# Fitting a helical minibinder to shikimate kinase

The binder covers a patch of an actinomycete shikimate kinase where two helices, a strand and neighboring loops come together. This surface mixes aromatic side chains with acidic and basic ones, and offers backbone groups for hydrogen bonding. All structures and binding effects described here come from computed models of the complex, not from measurement.

Target sequence: MSLIYVTGLSGTGKSAVLKELRARGFCARGVDEDAFADWISRATGERAELDRDDPDLDRHVWFAAHDWVLSVERITALHAEAQRLGEPVFLCGVAAGDDKVWHLFAKVVALVADAPTVTARLAARGEGYGSSPEELAAILGWHTTFEANYRRFGATIVDAVQPLGRVVDQVIAEASS

Starting binder sequence: MTYDELFDEFEKALRELKKKGKTLEDAEKLFDEYLEKVKKEFPESAEEFEYFRNVIKYKFDKL

Predicted structure:
Amino acid sequence: MSLIYVTGLSGTGKSAVLKELRARGFCARGVDEDAFADWISRATGERAELDRDDPDLDRHVWFAAHDWVLSVERITALHAEAQRLGEPVFLCGVAAGDDKVWHLFAKVVALVADAPTVTARLAARGEGYGSSPEELAAILGWHTTFEANYRRFGATIVDAVQPLGRVVDQVIAEASS
Amino acid sequence: MTYDELFDEFEKALRELKKKGKTLEDAEKLFDEYLEKVKKEFPESAEEFEYFRNVIKYKFDKL
Repeated sequence: MSLIYVTGLSGTGKSAVLKELRARGFCARGVDEDAFADWISRATGERAELDRDDPDLDRHVWFAAHDWVLSVERITALHAEAQRLGEPVFLCGVAAGDDKVWHLFAKVVALVADAPTVTARLAARGEGYGSSPEELAAILGWHTTFEANYRRFGATIVDAVQPLGRVVDQVIAEASS
Repeated sequence: MTYDELFDEFEKALRELKKKGKTLEDAEKLFDEYLEKVKKEFPESAEEFEYFRNVIKYKFDKL
């Protein structure tokens, strides 16, 4: 049948959507949870492994040198599985390189959070990055840029601040349209 | 003109091709024309625009 990509920036509820889809009996996979992405060295293009327990790890240096990239091979295999099953299969998550597998998706859904919700979350935090007007504006810009780009790509935008059940209803409805 | 305005122009032209019943091949040709404009006027955005090459079928089918 078809492979459905459900994506969004951190904090938009992709993991909750994954869990709810599974609870409703759908075949759903997580990009992080089920290993559909790899760390890729920017210098070599080769797969690398992040050892979070390495006492010598400098996370800033690591993230400057590596990208979290969708696995073309594993997503191609998932697409083939979806065709054999004859049912929708959902892939939930976010990573770089989705253009390389875009042709495998029957539908792309982008979960977005609105500015009031992002603002309220940051205000509740009270400190850290985003506590100044300039930093808040930068964060809101990242969410706006994501939404604008995925609209340009033809993705269906779903408001992630709705109750989870409503979000998942819309994701399922997009898969059936 | 900004990059975003150029992209909006491209998207409008793409919609007109779909409205006229033109093919994916025509859409890809339009993309290549606009890629050359981006490379000339906004070279720093050329990689960003190139991303759309792999998305254009999905977008055009959906228009």

The binder has 63 residues, so every higher residue number below belongs to the target. Its third helix lies across target D99, W102 and F153, while D4 and F7 on its first helix meet target R152. Each design is compared with its parent, the best design up to that point.

## Y51K and F52L

Together, Y51K and F52L in the third helix are expected to enhance affinity. Binder Y51 hydrogen bonds to target D98 and the D99 backbone; lysine gives up both bonds but still rests against D99 and F153. Leucine at position 52 preserves the contact with target F153, while binder K59 loses some of its contacts.

These losses do not explain the gain, although a positive lysine may suit the acidic neighborhood. Both substitutions are carried forward.

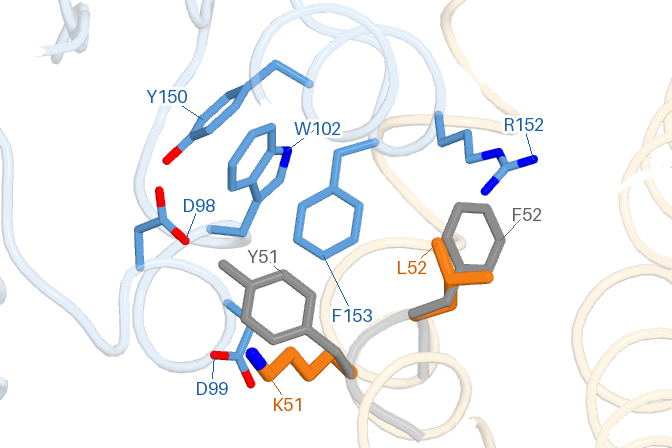
Y51K and F52L, with old side chains in gray, new ones in orange, and target residues including D98, D99 and F153 in blue. In every panel, a dashed line is a polar contact in that particular model; the text goes by what most predictions agree on, which may be fewer bonds.

## F31H and E48F

The design with F31H and E48F is predicted to bind more tightly. Position 31, in the second helix, has no persistent target contact with either side chain. In the third helix, E48 only grazes target F153, whereas F48 lies against N149, R152 and F153.

A broad ring plausibly covers this surface better than a carboxylate, though a contribution from H31 cannot be excluded. This design becomes the parent.

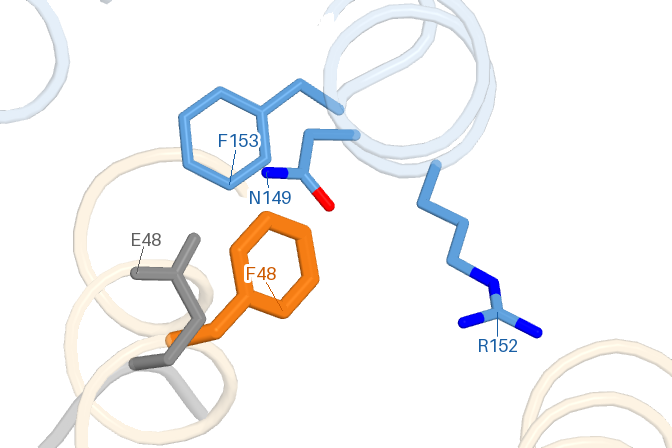
E48F beside target N149, R152 and F153.

## F7M and K59D

Combining F7M with K59D is expected to reduce affinity sharply. In the parent, F7 leans on target R152, and K59 bonds to the R152 backbone while touching F153. The variant cannot be placed reliably, so its contacts are unknown. Aspartate cannot replace lysine as a hydrogen bond donor, and methionine lacks a flat face; either could matter.

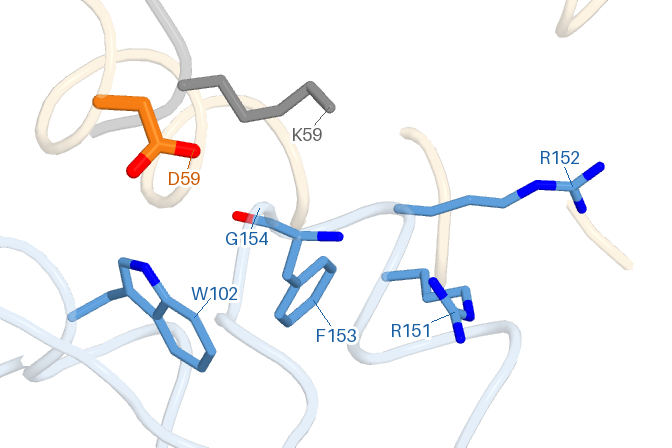
K59D laid onto the parent's pose, near target R151, R152 and F153.

## D4E and F48I

With D4E and F48I, predicted binding is much weaker. Both original residues engage target R152, D4 through a salt bridge and F48 through packing. No dependable model of the new complex emerges. Glutamate keeps the charge but lengthens its reach, and isoleucine removes the ring, so the pair may disturb the fit around the arginine.

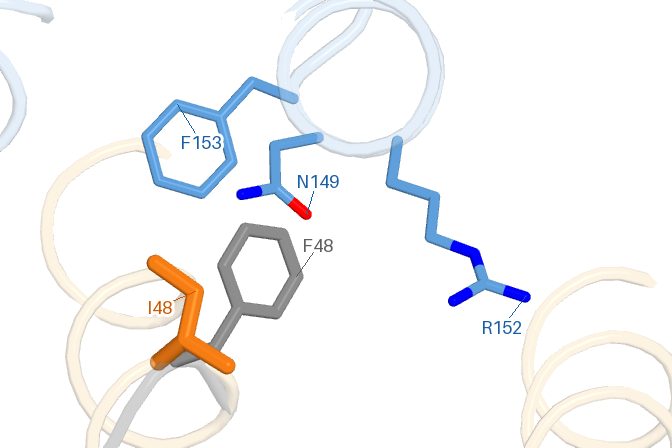
F48I superimposed on the parent's pose, with target N149, R152 and F153.

## E11G and N54H

A large loss of affinity is expected from E11G with N54H. The parent's E11 only brushes target R152, but N54 contacts and hydrogen bonds to target D99. How the variant docks is uncertain. Glycine may destabilize the first helix, and histidine may not reproduce the bonding geometry of asparagine.

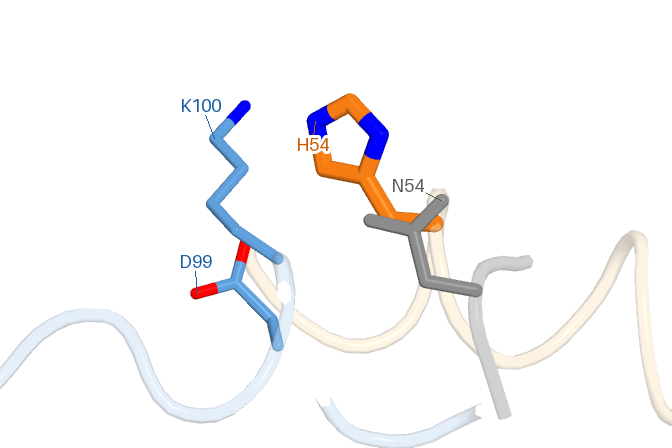
N54H beside target D99 and K100.

## V55T and K59S

The V55T and K59S design is predicted to bind far more weakly. Threonine retains valine's contacts with target D99, W102 and F153, but brings a hydroxyl into a largely aromatic site. Serine bonds to the target backbone at F153 instead of R152, and loses lysine's packing against F153.

The cost of burying a polar group and the shorter reach at position 59 are both plausible causes.

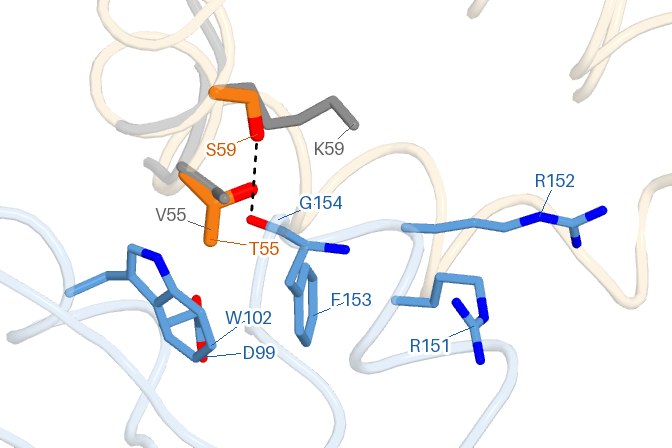
V55T and K59S among target residues including D99, W102, R152 and F153.

## F7M and L52V

Pairing F7M with L52V is expected to reduce affinity greatly. Binder F7 and L52 cover adjacent target residues, R152 and F153, and the variant has no trustworthy placement to compare. Valine is shorter than leucine and less favorable in a helix, but the loss could equally come from methionine, which also appears in the K59D design.

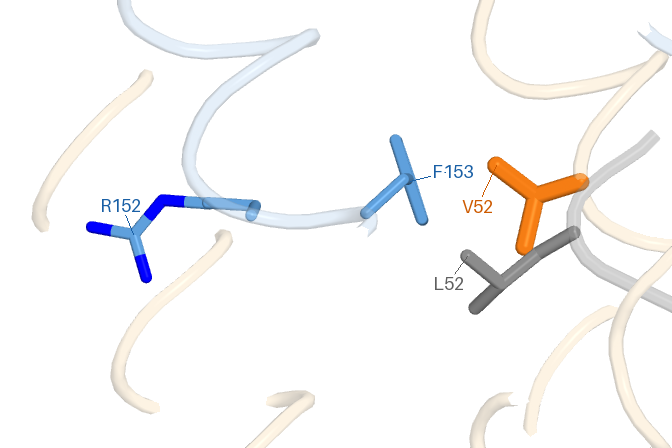
L52V next to target R152 and F153.

## V55Y and K62Y

Much weaker binding is predicted for V55Y with K62Y. In the parent, V55 nestles among target D99, W102 and F153. Binder K62, which reaches target G154, T156 and E174 in the starting design, has no stable contact in this parent. The new arrangement is unresolved, though tyrosine may be too large for the space valine fills.

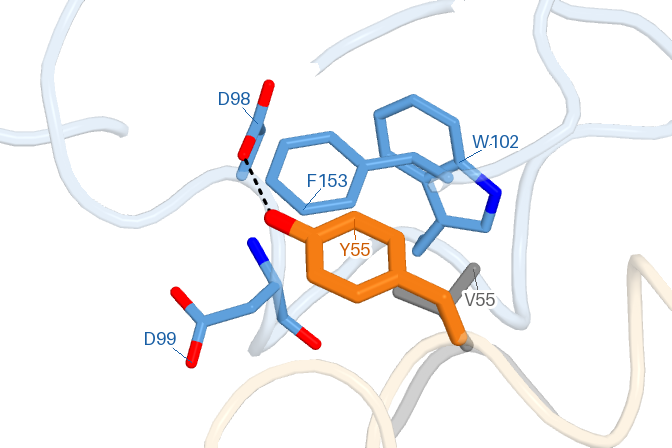
V55Y with target D98, D99, W102 and F153.

## L52E and K59R

L52E and K59R together bring a steep fall in expected affinity. Both parent residues touch target F153, and K59 also bonds to the R152 backbone. The modelling gives no credible position for the variant. Glutamate would set a charge against a nonpolar ring, while arginine, though still positive, donates hydrogen bonds with a different geometry.

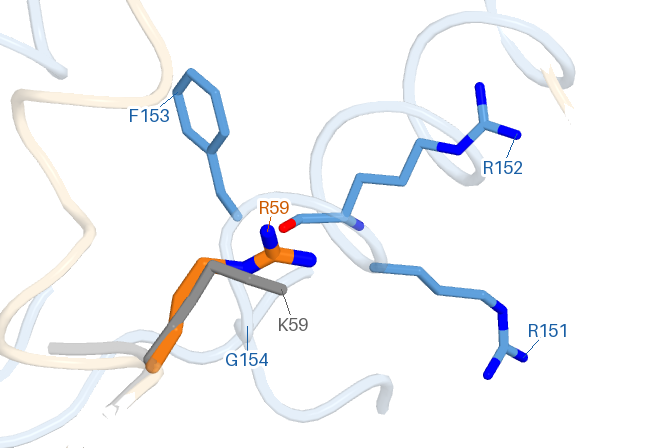
K59R overlaid on the parent's pose, with target R151 through G154.

## D4K and F7Y

The design carrying D4K and F7Y is predicted to bind much more weakly. The parent holds target R152 with the D4 salt bridge and the F7 ring; the new contacts cannot be assigned with confidence. Repulsion between lysine and arginine is a reasonable explanation, but the tyrosine hydroxyl is not tested separately.

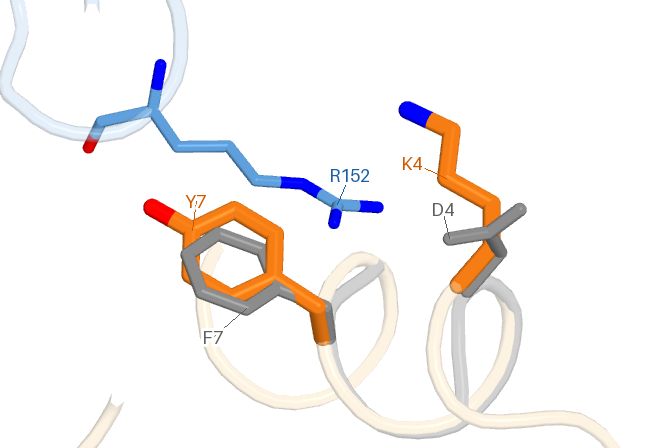
D4K and F7Y placed on the parent's pose beside target R152.

## F49M and K62H

Introducing F49M and K62H is expected to enhance affinity. Neither residue at position 49 makes lasting contact with the target. Histidine at position 62, unlike the parent's lysine, hydrogen bonds to the backbone of target A106 and rests on K107. Binder K59 meanwhile stops packing against F153.

Histidine may anchor the end of the third helix, although methionine could help indirectly. Both substitutions pass into the new parent.

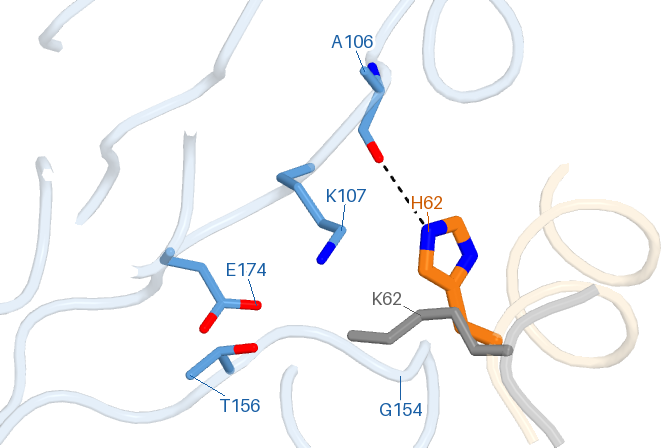
K62H with target A106, K107, G154, T156 and E174.

## F7I and F48R

Predicted affinity drops heavily with F7I and F48R. The pair removes both binder rings that flank target R152, and no reliable bound arrangement is found. Arginine at position 48 would also bring a positive charge near R152, which may compound the loss of packing.

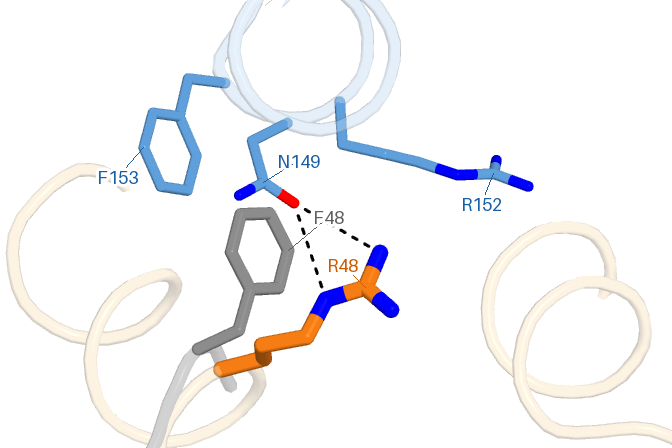
F48R near target N149, R152 and F153.

## K51F and Y58F

With K51F and Y58F, the binder is predicted to bind far more weakly. F51 touches target D98, D99, W102 and F153, where lysine touches only D99. F58 keeps tyrosine's packing against target W102, K107, V108 and G154 but loses the hydrogen bond to the V108 backbone. Binder H62 also loses its contact with K107.

Wider contact is therefore no guarantee of improvement. The missing hydroxyl, the missing charge near D99, or both may be responsible.

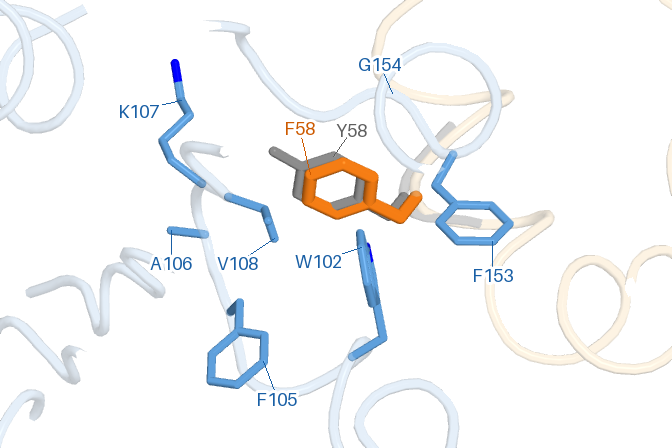
Y58F amid target residues including W102, K107, V108 and G154.

## Y3N and F48I

Y3N with F48I is expected to reduce affinity severely. Binder position 3 only skims target R152 before and after. Isoleucine at position 48 still meets N149 and F153 but no longer covers R152. Both designs containing F48I fare poorly, which suggests that the ring matters, although each carries a second substitution.

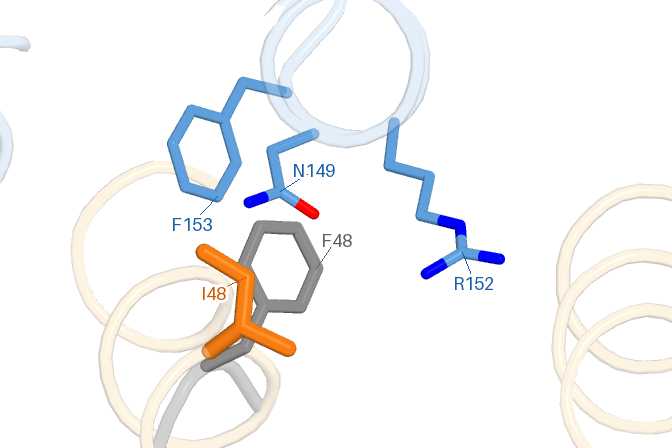
F48I against target N149, R152 and F153.

## L52F and H62K

Restoring two starting residues through L52F and H62K gives weaker predicted binding. Position 52 stays against target F153. Lysine keeps the hydrogen bond to the A106 backbone but lacks histidine's packing on K107. That contact may account for the difference, though the larger ring at position 52 could contribute.

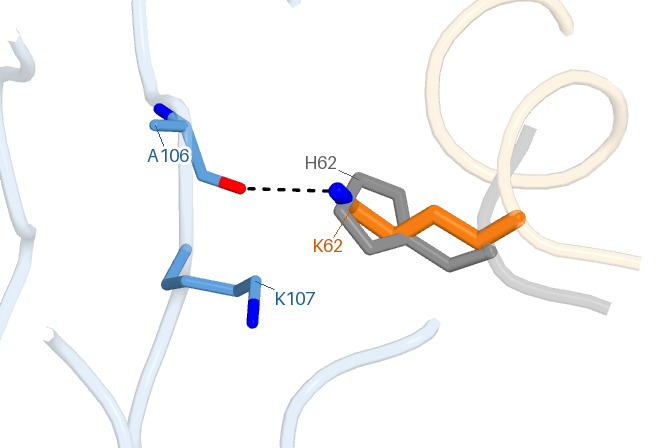
H62K beside target A106 and K107.

## F7I and L52F

The F7I and L52F design is predicted to bind much more weakly. I7 still touches target R152 and F52 still touches F153, so the contacts alone do not explain the result. The loss exceeds that of the preceding design, which shares L52F, suggesting that isoleucine is a poor replacement for the ring at position 7.

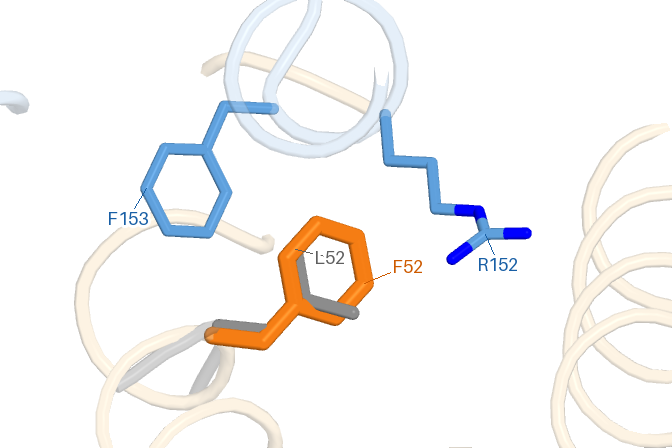
L52F with target R152 and F153.

## The resulting binder

The best design is the parent established by F49M and K62H, which also carries F31H, E48F, Y51K and F52L. It is predicted to bind far more tightly than the starting binder, and its interface is modelled with confidence.

Final sequence: MTYDELFDEFEKALRELKKKGKTLEDAEKLHDEYLEKVKKEFPESAEFMEKLRNVIKYKFDHL

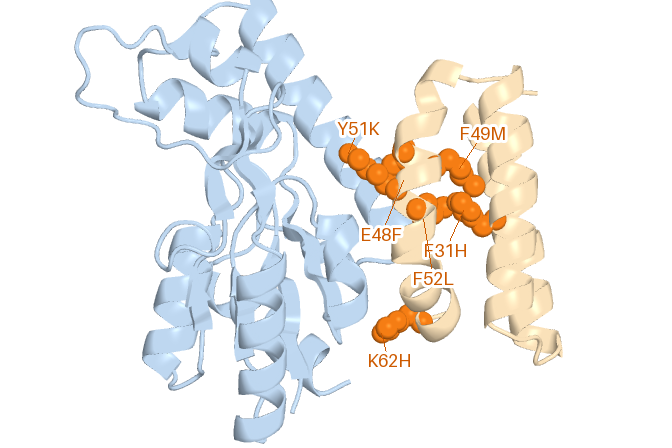
The whole final complex, with the target in pale blue, the binder in pale orange and the substituted side chains as orange spheres.

## What this target wants from a binder

The predictions favor enclosing target R152 and F153 with an aspartate at binder position 4, phenylalanines at 7 and 48, and leucine at 52. A small nonpolar valine at 55 suits the site beside target W102, while lysine at 51 and asparagine at 54 meet D99. Three side chains bond to the target backbone: Y58 to V108, K59 to R152 and H62 to A106.

The predictions disfavor designs that remove the rings around R152, put positive charge at 4 or 48, make 55 polar or bulky, shorten or charge 52, replace K59, or drop the Y58 hydroxyl. Because the substitutions come in pairs, each single-position preference remains an inference.